Mutations in a minibinder against an Fe-S metabolism associated protein

The target was the Fe-S metabolism associated domain-containing protein of Desulfobaculum bizertense.

Target sequence: MSIEQRQEQILKTLNAFPNASDRYEYIIERGITQPQMDESERAKALRVPECKTGIWMNMSHDGKTLSLRLDSDSIIMRGILSLIQSVFHGADCTELENAAFTLHEAMDIGDFMNSDRAQGLSQLMQRIRHAASS

Starting binder sequence: QESEAEAEESFLFFLGVFYRFLLRRYKATASSGPFNPEAIEAFAKLTEDLIEEAEEFYEEARGQ

All structures and effects described here were computed predictions, and none was confirmed by experiment.

The first candidate carried the binder mutations S10K/F13Y/R20E/D49Q. On the binder's first helix, F13 had rested against target A20 and Y24, and R20 had formed salt bridges with target D22 and E25; S10 and D49 had only grazed the target. The predicted effect was negative, and the starting design remained the current lead. Y13 kept only target Y24, and E20 made no steady contact. Placing an acid beside the target's acids probably cost more than Q49 recovered by packing against target I75.

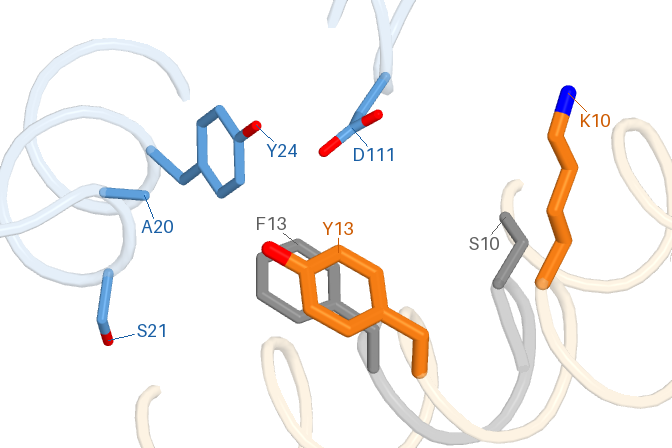
Binder F13Y and S10K near target A20, Y24 and D111, with old side chains gray, new ones orange and target residues blue. Each close-up shows one of several predicted models, with close polar atoms joined by dashes; only those that persist from model to model count as bonds in the text.

In F21H/L46F/F57N, three hydrophobic residues changed. F21 had covered target E25, I28, E29 and I32, while on the second helix L46 had met target I32 and F57 had met target F112 and R117. The candidate ranked far worse and could not be placed reliably on the target. Making both phenylalanines polar may have removed too much nonpolar surface.

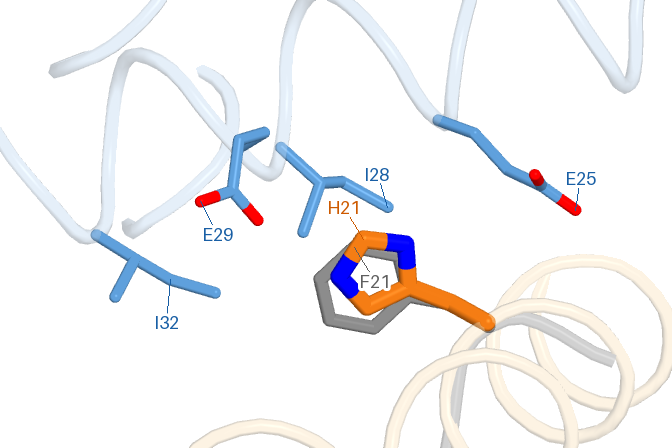
Binder F21H beside target E25, I28, E29 and I32.

The next candidate was F14G/R20Y/F21R/E60K. F14 had nestled among target Y24, I76, D111 and F112, R20 and F21 had shared target E25, and E60 had brushed target N114. A large predicted loss followed, with no dependable binding geometry. Glycine removes the side chain and tends to loosen a helix, which may have compounded the removal of the charge at position 20.

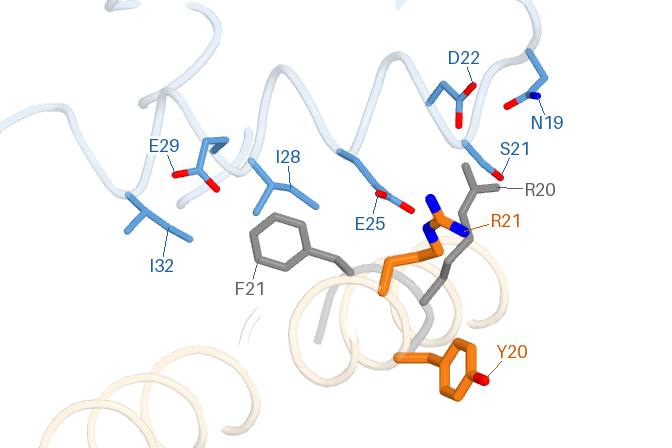
Binder F21R and R20Y, laid onto the earlier pose, near target D22, E25, I28 and E29.

E2K/F21V/R25L/L50M also altered the broad contact of F21. E2, near the binder's N terminus, had lacked a partner, R25 had paired with target E29, and L50 had touched target I75. This candidate ranked better and became the current lead. K2 formed a salt bridge with target D111, V21 retained target E25, I28 and E29, and L25 took over target I32, while M50 made only light contact. Binder F13 and V17 also gained packing, suggesting that a smaller nonpolar residue at 21 let the helix settle closer, although no mutation was tested alone.

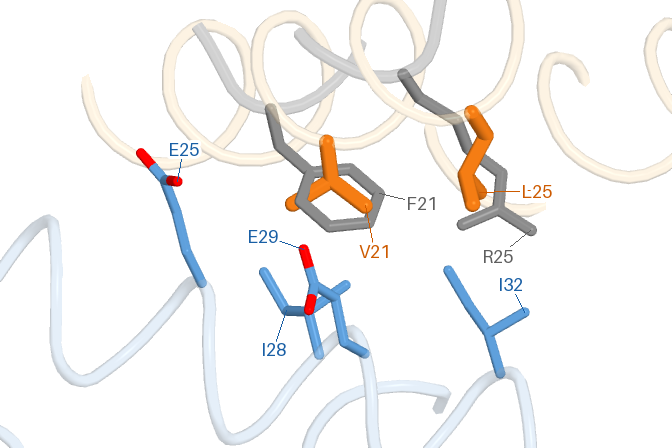
Binder F21V and R25L with target E25, I28, E29 and I32.

On this background came F13V/L46I. F13 had spanned target A20, S21 and Y24, and L46 had leaned on target I32. The pair was predicted to bind far worse. I46 still reached target I32, but V13 held only target Y24, and binder F14 and F18 each lost some packing. Valine was probably too short to cover the patch under the ring.

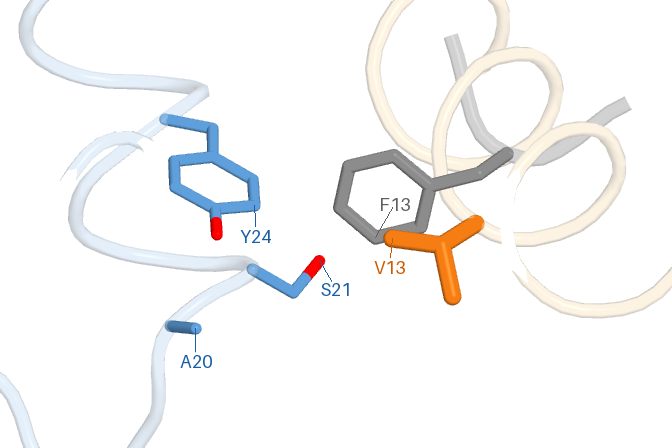
Binder F13V beside target A20, S21 and Y24.

F13M/F18H/L46I changed the same two positions along with F18, which had lain against target I28, I75 and I76. The predicted effect was strongly negative, and no reliable complex emerged. A polar histidine would be a poor match for a cluster of isoleucines, though removing the ring at 13 may have mattered as much.

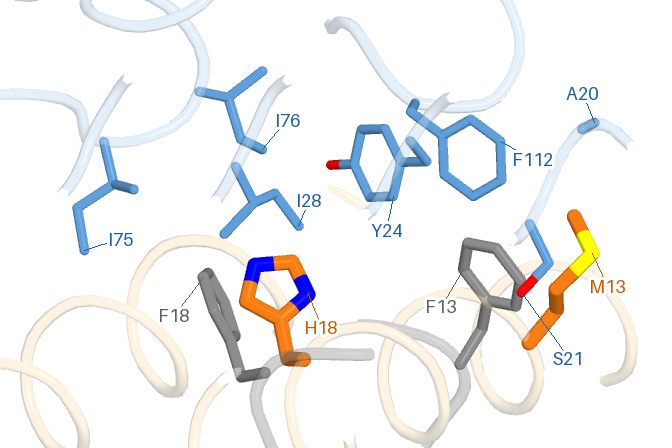
Binder F18H and F13M near target A20, Y24, I28, I75 and I76.

In F13M/F18W/E53K, those two phenylalanines changed together with E53, which had hydrogen-bonded to target S74 and to the backbone of target I75 and I76. This candidate ranked far worse, and its position on the target was uncertain. A carboxylate can accept hydrogen bonds from backbone amides and lysine cannot, so an anchor for the second helix was probably lost.

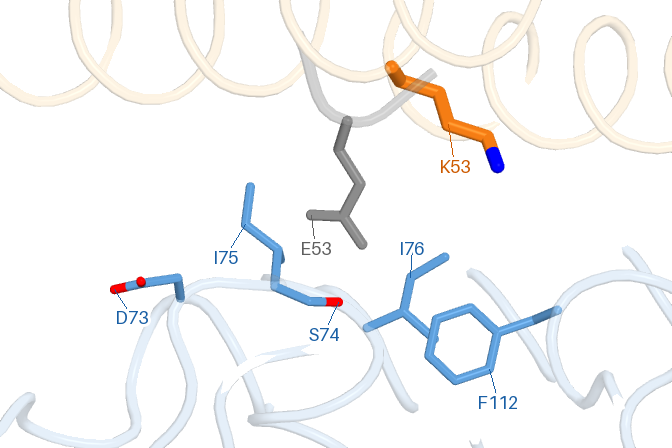
Binder E53K, laid onto the earlier pose, beside target S74, I75 and I76.

K2I/F14Y replaced the lysine paired with target D111 and the ring that had touched target Y24, I76 and D111. The result was a predicted loss. Y14 kept target Y24 and I76 and added a hydrogen bond to the backbone of target F112, but I2 had no partner. Either the missing salt bridge or the cost of burying a hydroxyl could have outweighed that new bond.

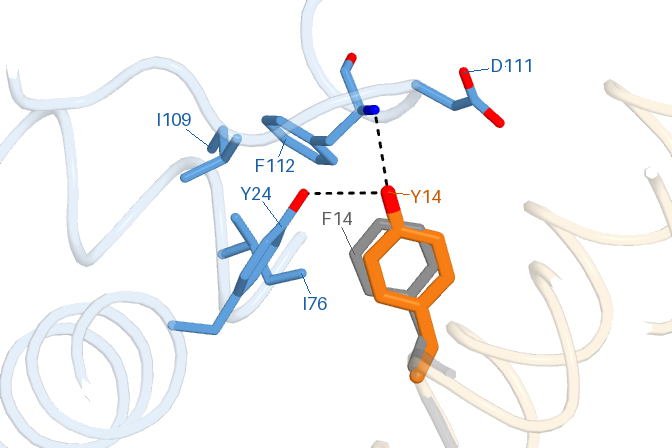
Binder F14Y among target Y24, I76, D111 and F112.

E9A/F13W combined a position without steady contact and the ring lying over target A20, S21 and Y24. It was predicted to bind better and became the current lead. A9 stayed clear of the target, and W13 met the same residues as before. The broader indole probably covered them more fully, although alanine may also have helped by favoring the helix.

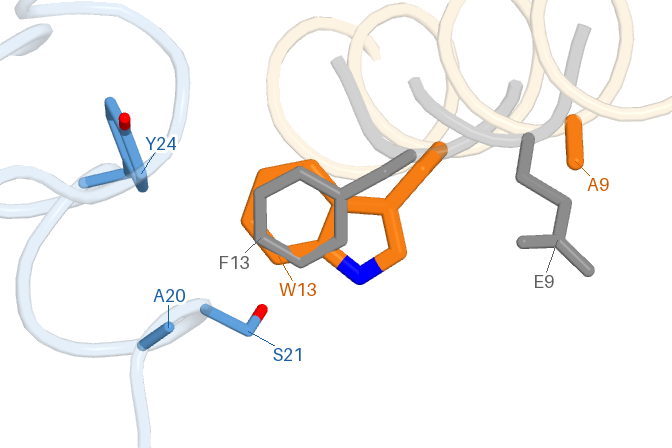
Binder F13W and E9A with target A20, S21 and Y24.

F14M/R24H/M50Q/E53Y involved both helices. F14 had contacted target Y24 and I76, R24 had bridged target E25 and E29, M50 had skimmed the target's isoleucines, and E53 had held target S74, I75 and I76. The predicted loss was large, leaving no trustworthy placement. Histidine is mostly uncharged and tyrosine lacks a carboxylate, so two polar attachments may have weakened at once.

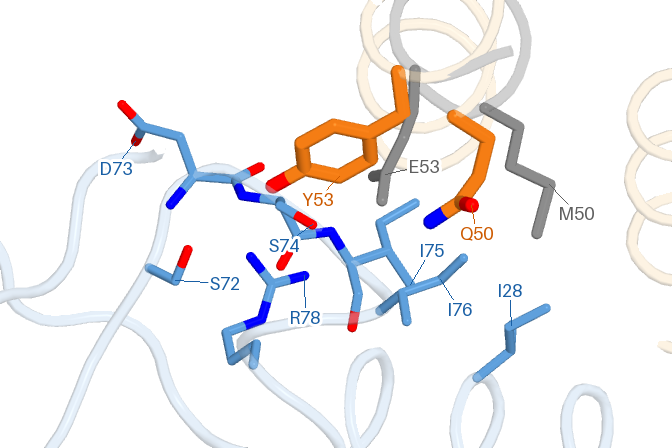
Binder E53Y and M50Q, laid onto the earlier pose, near target I28, S74, I75 and I76.

A28R/Y58R/R62L changed three helical residues, none of which had made steady contact with the target. The predicted effect was positive, and this became the current lead. R28 formed a salt bridge with target E29, whereas R58 and L62 stayed outside the interface. The likely reason was that arginine reached where alanine could not, extending the row of binder R20 and R24 along an acidic target helix.

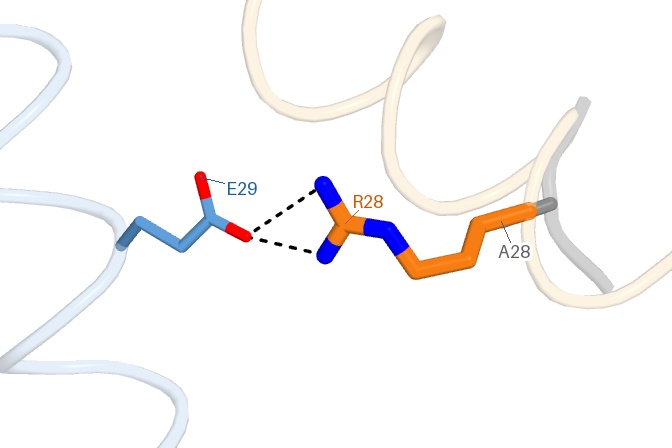
Binder A28R and target E29.

Next came F18L/L46F/M50L/E60D. F18 had sat against target I28, I75 and I76, L46 and, more lightly, M50 had met target I32, and E60 had paired with target R117. The candidate ranked far worse. F46 and D60 kept their partners and L50 packed against target I75, but L18 merely grazed target I28, and binder F57 lost target I76 and F112. Leucine at 18 probably left the hydrophobic center underfilled.

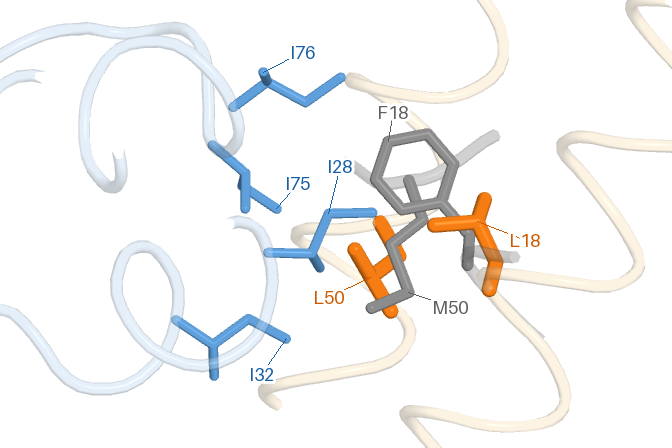
Binder F18L and M50L among target I28, I32, I75 and I76.

S32E/D49E placed glutamates at a position with no steady contact and at one that had brushed target I75. It was predicted to bind worse. E32 remained free and E49 touched target I75 just as lightly, so the contacts did not explain the loss.

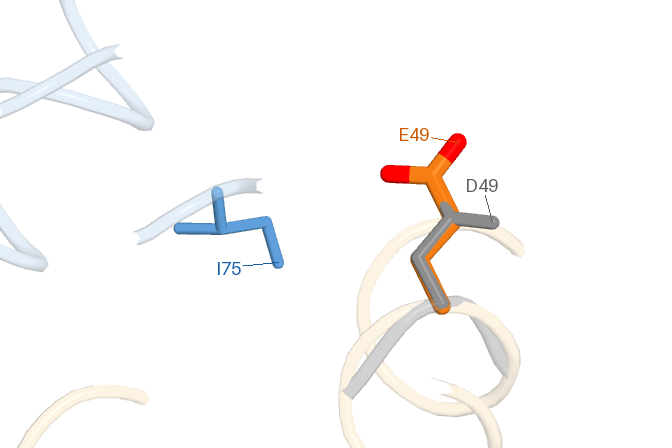
Binder D49E beside target I75.

In F18W/R20E/F57L, the old F18 had faced target I28, I75 and I76, R20 had bonded to target S21 and E25, and F57 had rested on target I76 and F112. A large predicted loss resulted. W18 kept the same neighbors, but E20 lost the hydrogen bond and salt bridge, and L57 no longer reached target I76. Charge repulsion at 20 was a plausible cause, as in the first candidate, perhaps aggravated by the altered packing.

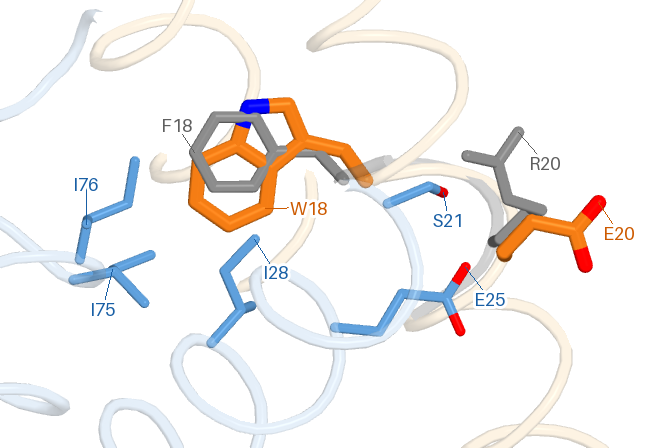
Binder F18W and R20E with target S21, E25, I28, I75 and I76.

N36S/E60D changed a loop residue without a partner and the glutamate paired with target R117. The ranking hardly moved, and the current lead was kept. S36 made no steady contact and D60 preserved the salt bridge, suggesting that the flexible target arginine could accommodate a shorter acid.

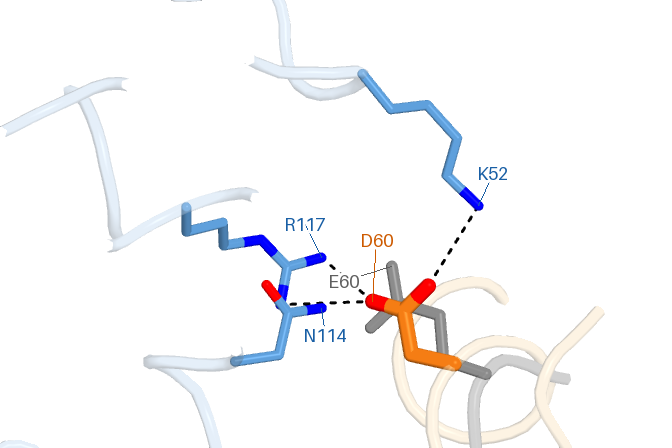
Binder E60D near target K52, N114 and R117.

In S3T/L12R/D49E, only D49 had touched the target, and only faintly, at I75. The candidate ranked worse. The new residues made no additional contacts, leaving the cause unclear. D49E had now appeared in two losses, which cast suspicion on it without isolating it.

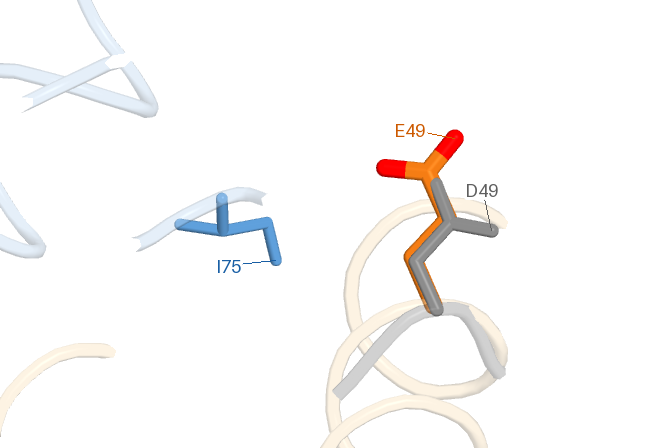
Binder D49E and target I75.

Q1P/F14L/E48R/E60D altered two residues outside the interface, along with F14, which had lain on target Y24 and I76, and E60, the partner of target R117. The predicted effect was about neutral, and the mutations were not carried forward. L14 and D60 retained those contacts, while binder F57 shifted from target I76 to target D111. Leucine apparently supplied enough nonpolar bulk at 14.

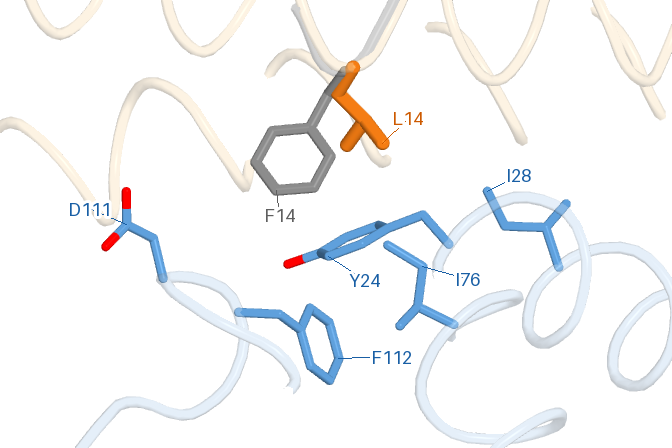
Binder F14L among target Y24, I76, D111 and F112.

V17F/V21P/L25V/F57L changed the ridge of V17, V21 and L25, which had run along the target helix from S21 to I32, and the ring that had met target I76 and F112. It was predicted to bind far worse, with no well-defined complex. Proline probably disrupted the binder's first helix, and phenylalanine at 17 may have crowded a close fit.

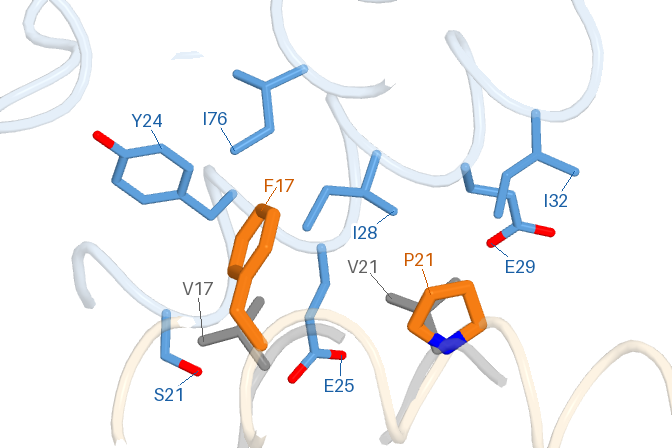
Binder V17F and V21P, laid onto the earlier pose, near target S21, Y24, E25, I28 and E29.

In S10G/F11E/F14L, the old S10 had grazed target D111, F11 had made no steady contact, and F14 had touched target Y24 and I76. The candidate ranked about the same, so the current lead stood. G10 and E11 had no partners, and L14 again kept the packing of the ring it replaced, supporting the inference that this position did not need to be aromatic.

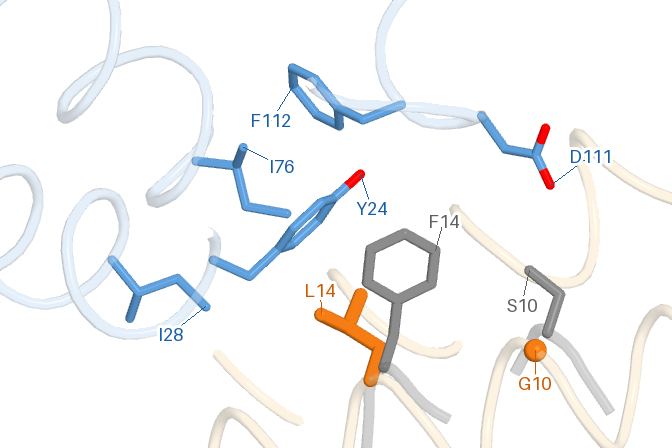
Binder F14L and S10G near target Y24, I76, D111 and F112.

The best design overall combined E2K/F21V/R25L/L50M, E9A/F13W and A28R/Y58R/R62L. It ranked far better than the starting design, and its interface was predicted with confidence.

Final binder sequence: QKSEAEAEASFLWFLGVFYRVLLRLYKRTASSGPFNPEAIEAFAKLTEDMIEEAEEFREEALGQ

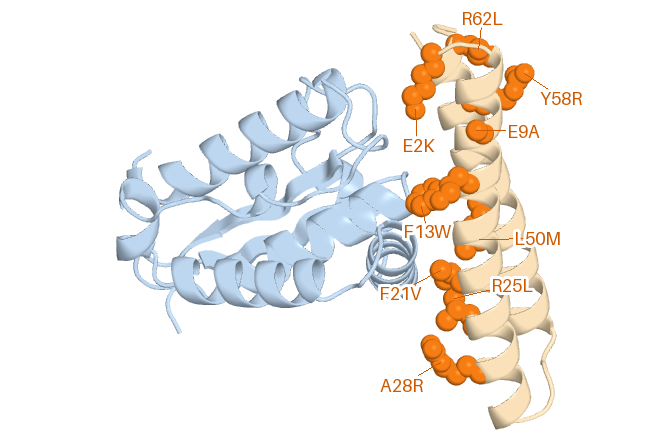
The whole final complex, with the target pale blue, the binder pale orange and side chains that differ from the start as orange spheres.

The predictions favored a binder with a hydrophobic center and matched charges at its edges. They preferred a large aromatic residue at 13, with tryptophan over target A20, S21 and Y24, and phenylalanines at 18 and 57 around target I76. Position 14 accepted phenylalanine or leucine. Compact valines at 17 and 21 fitted against the target helix, and leucines at 25 and 46 covered target I32. Around this center, the favored design had arginines at 20, 24 and 28 facing target E25 and E29, lysine at 2 for target D111, either acid at 60 for target R117, and glutamate at 53 for target S74 and the adjoining backbone.

Because mutations always came in groups, the preference at any one position remained an inference. With that limit, the predictions argued against an acid at 20, smaller or more polar residues at 13, 18 and 57, removal of the carboxylate at 53, and glycine or proline at the packed positions of the first helix.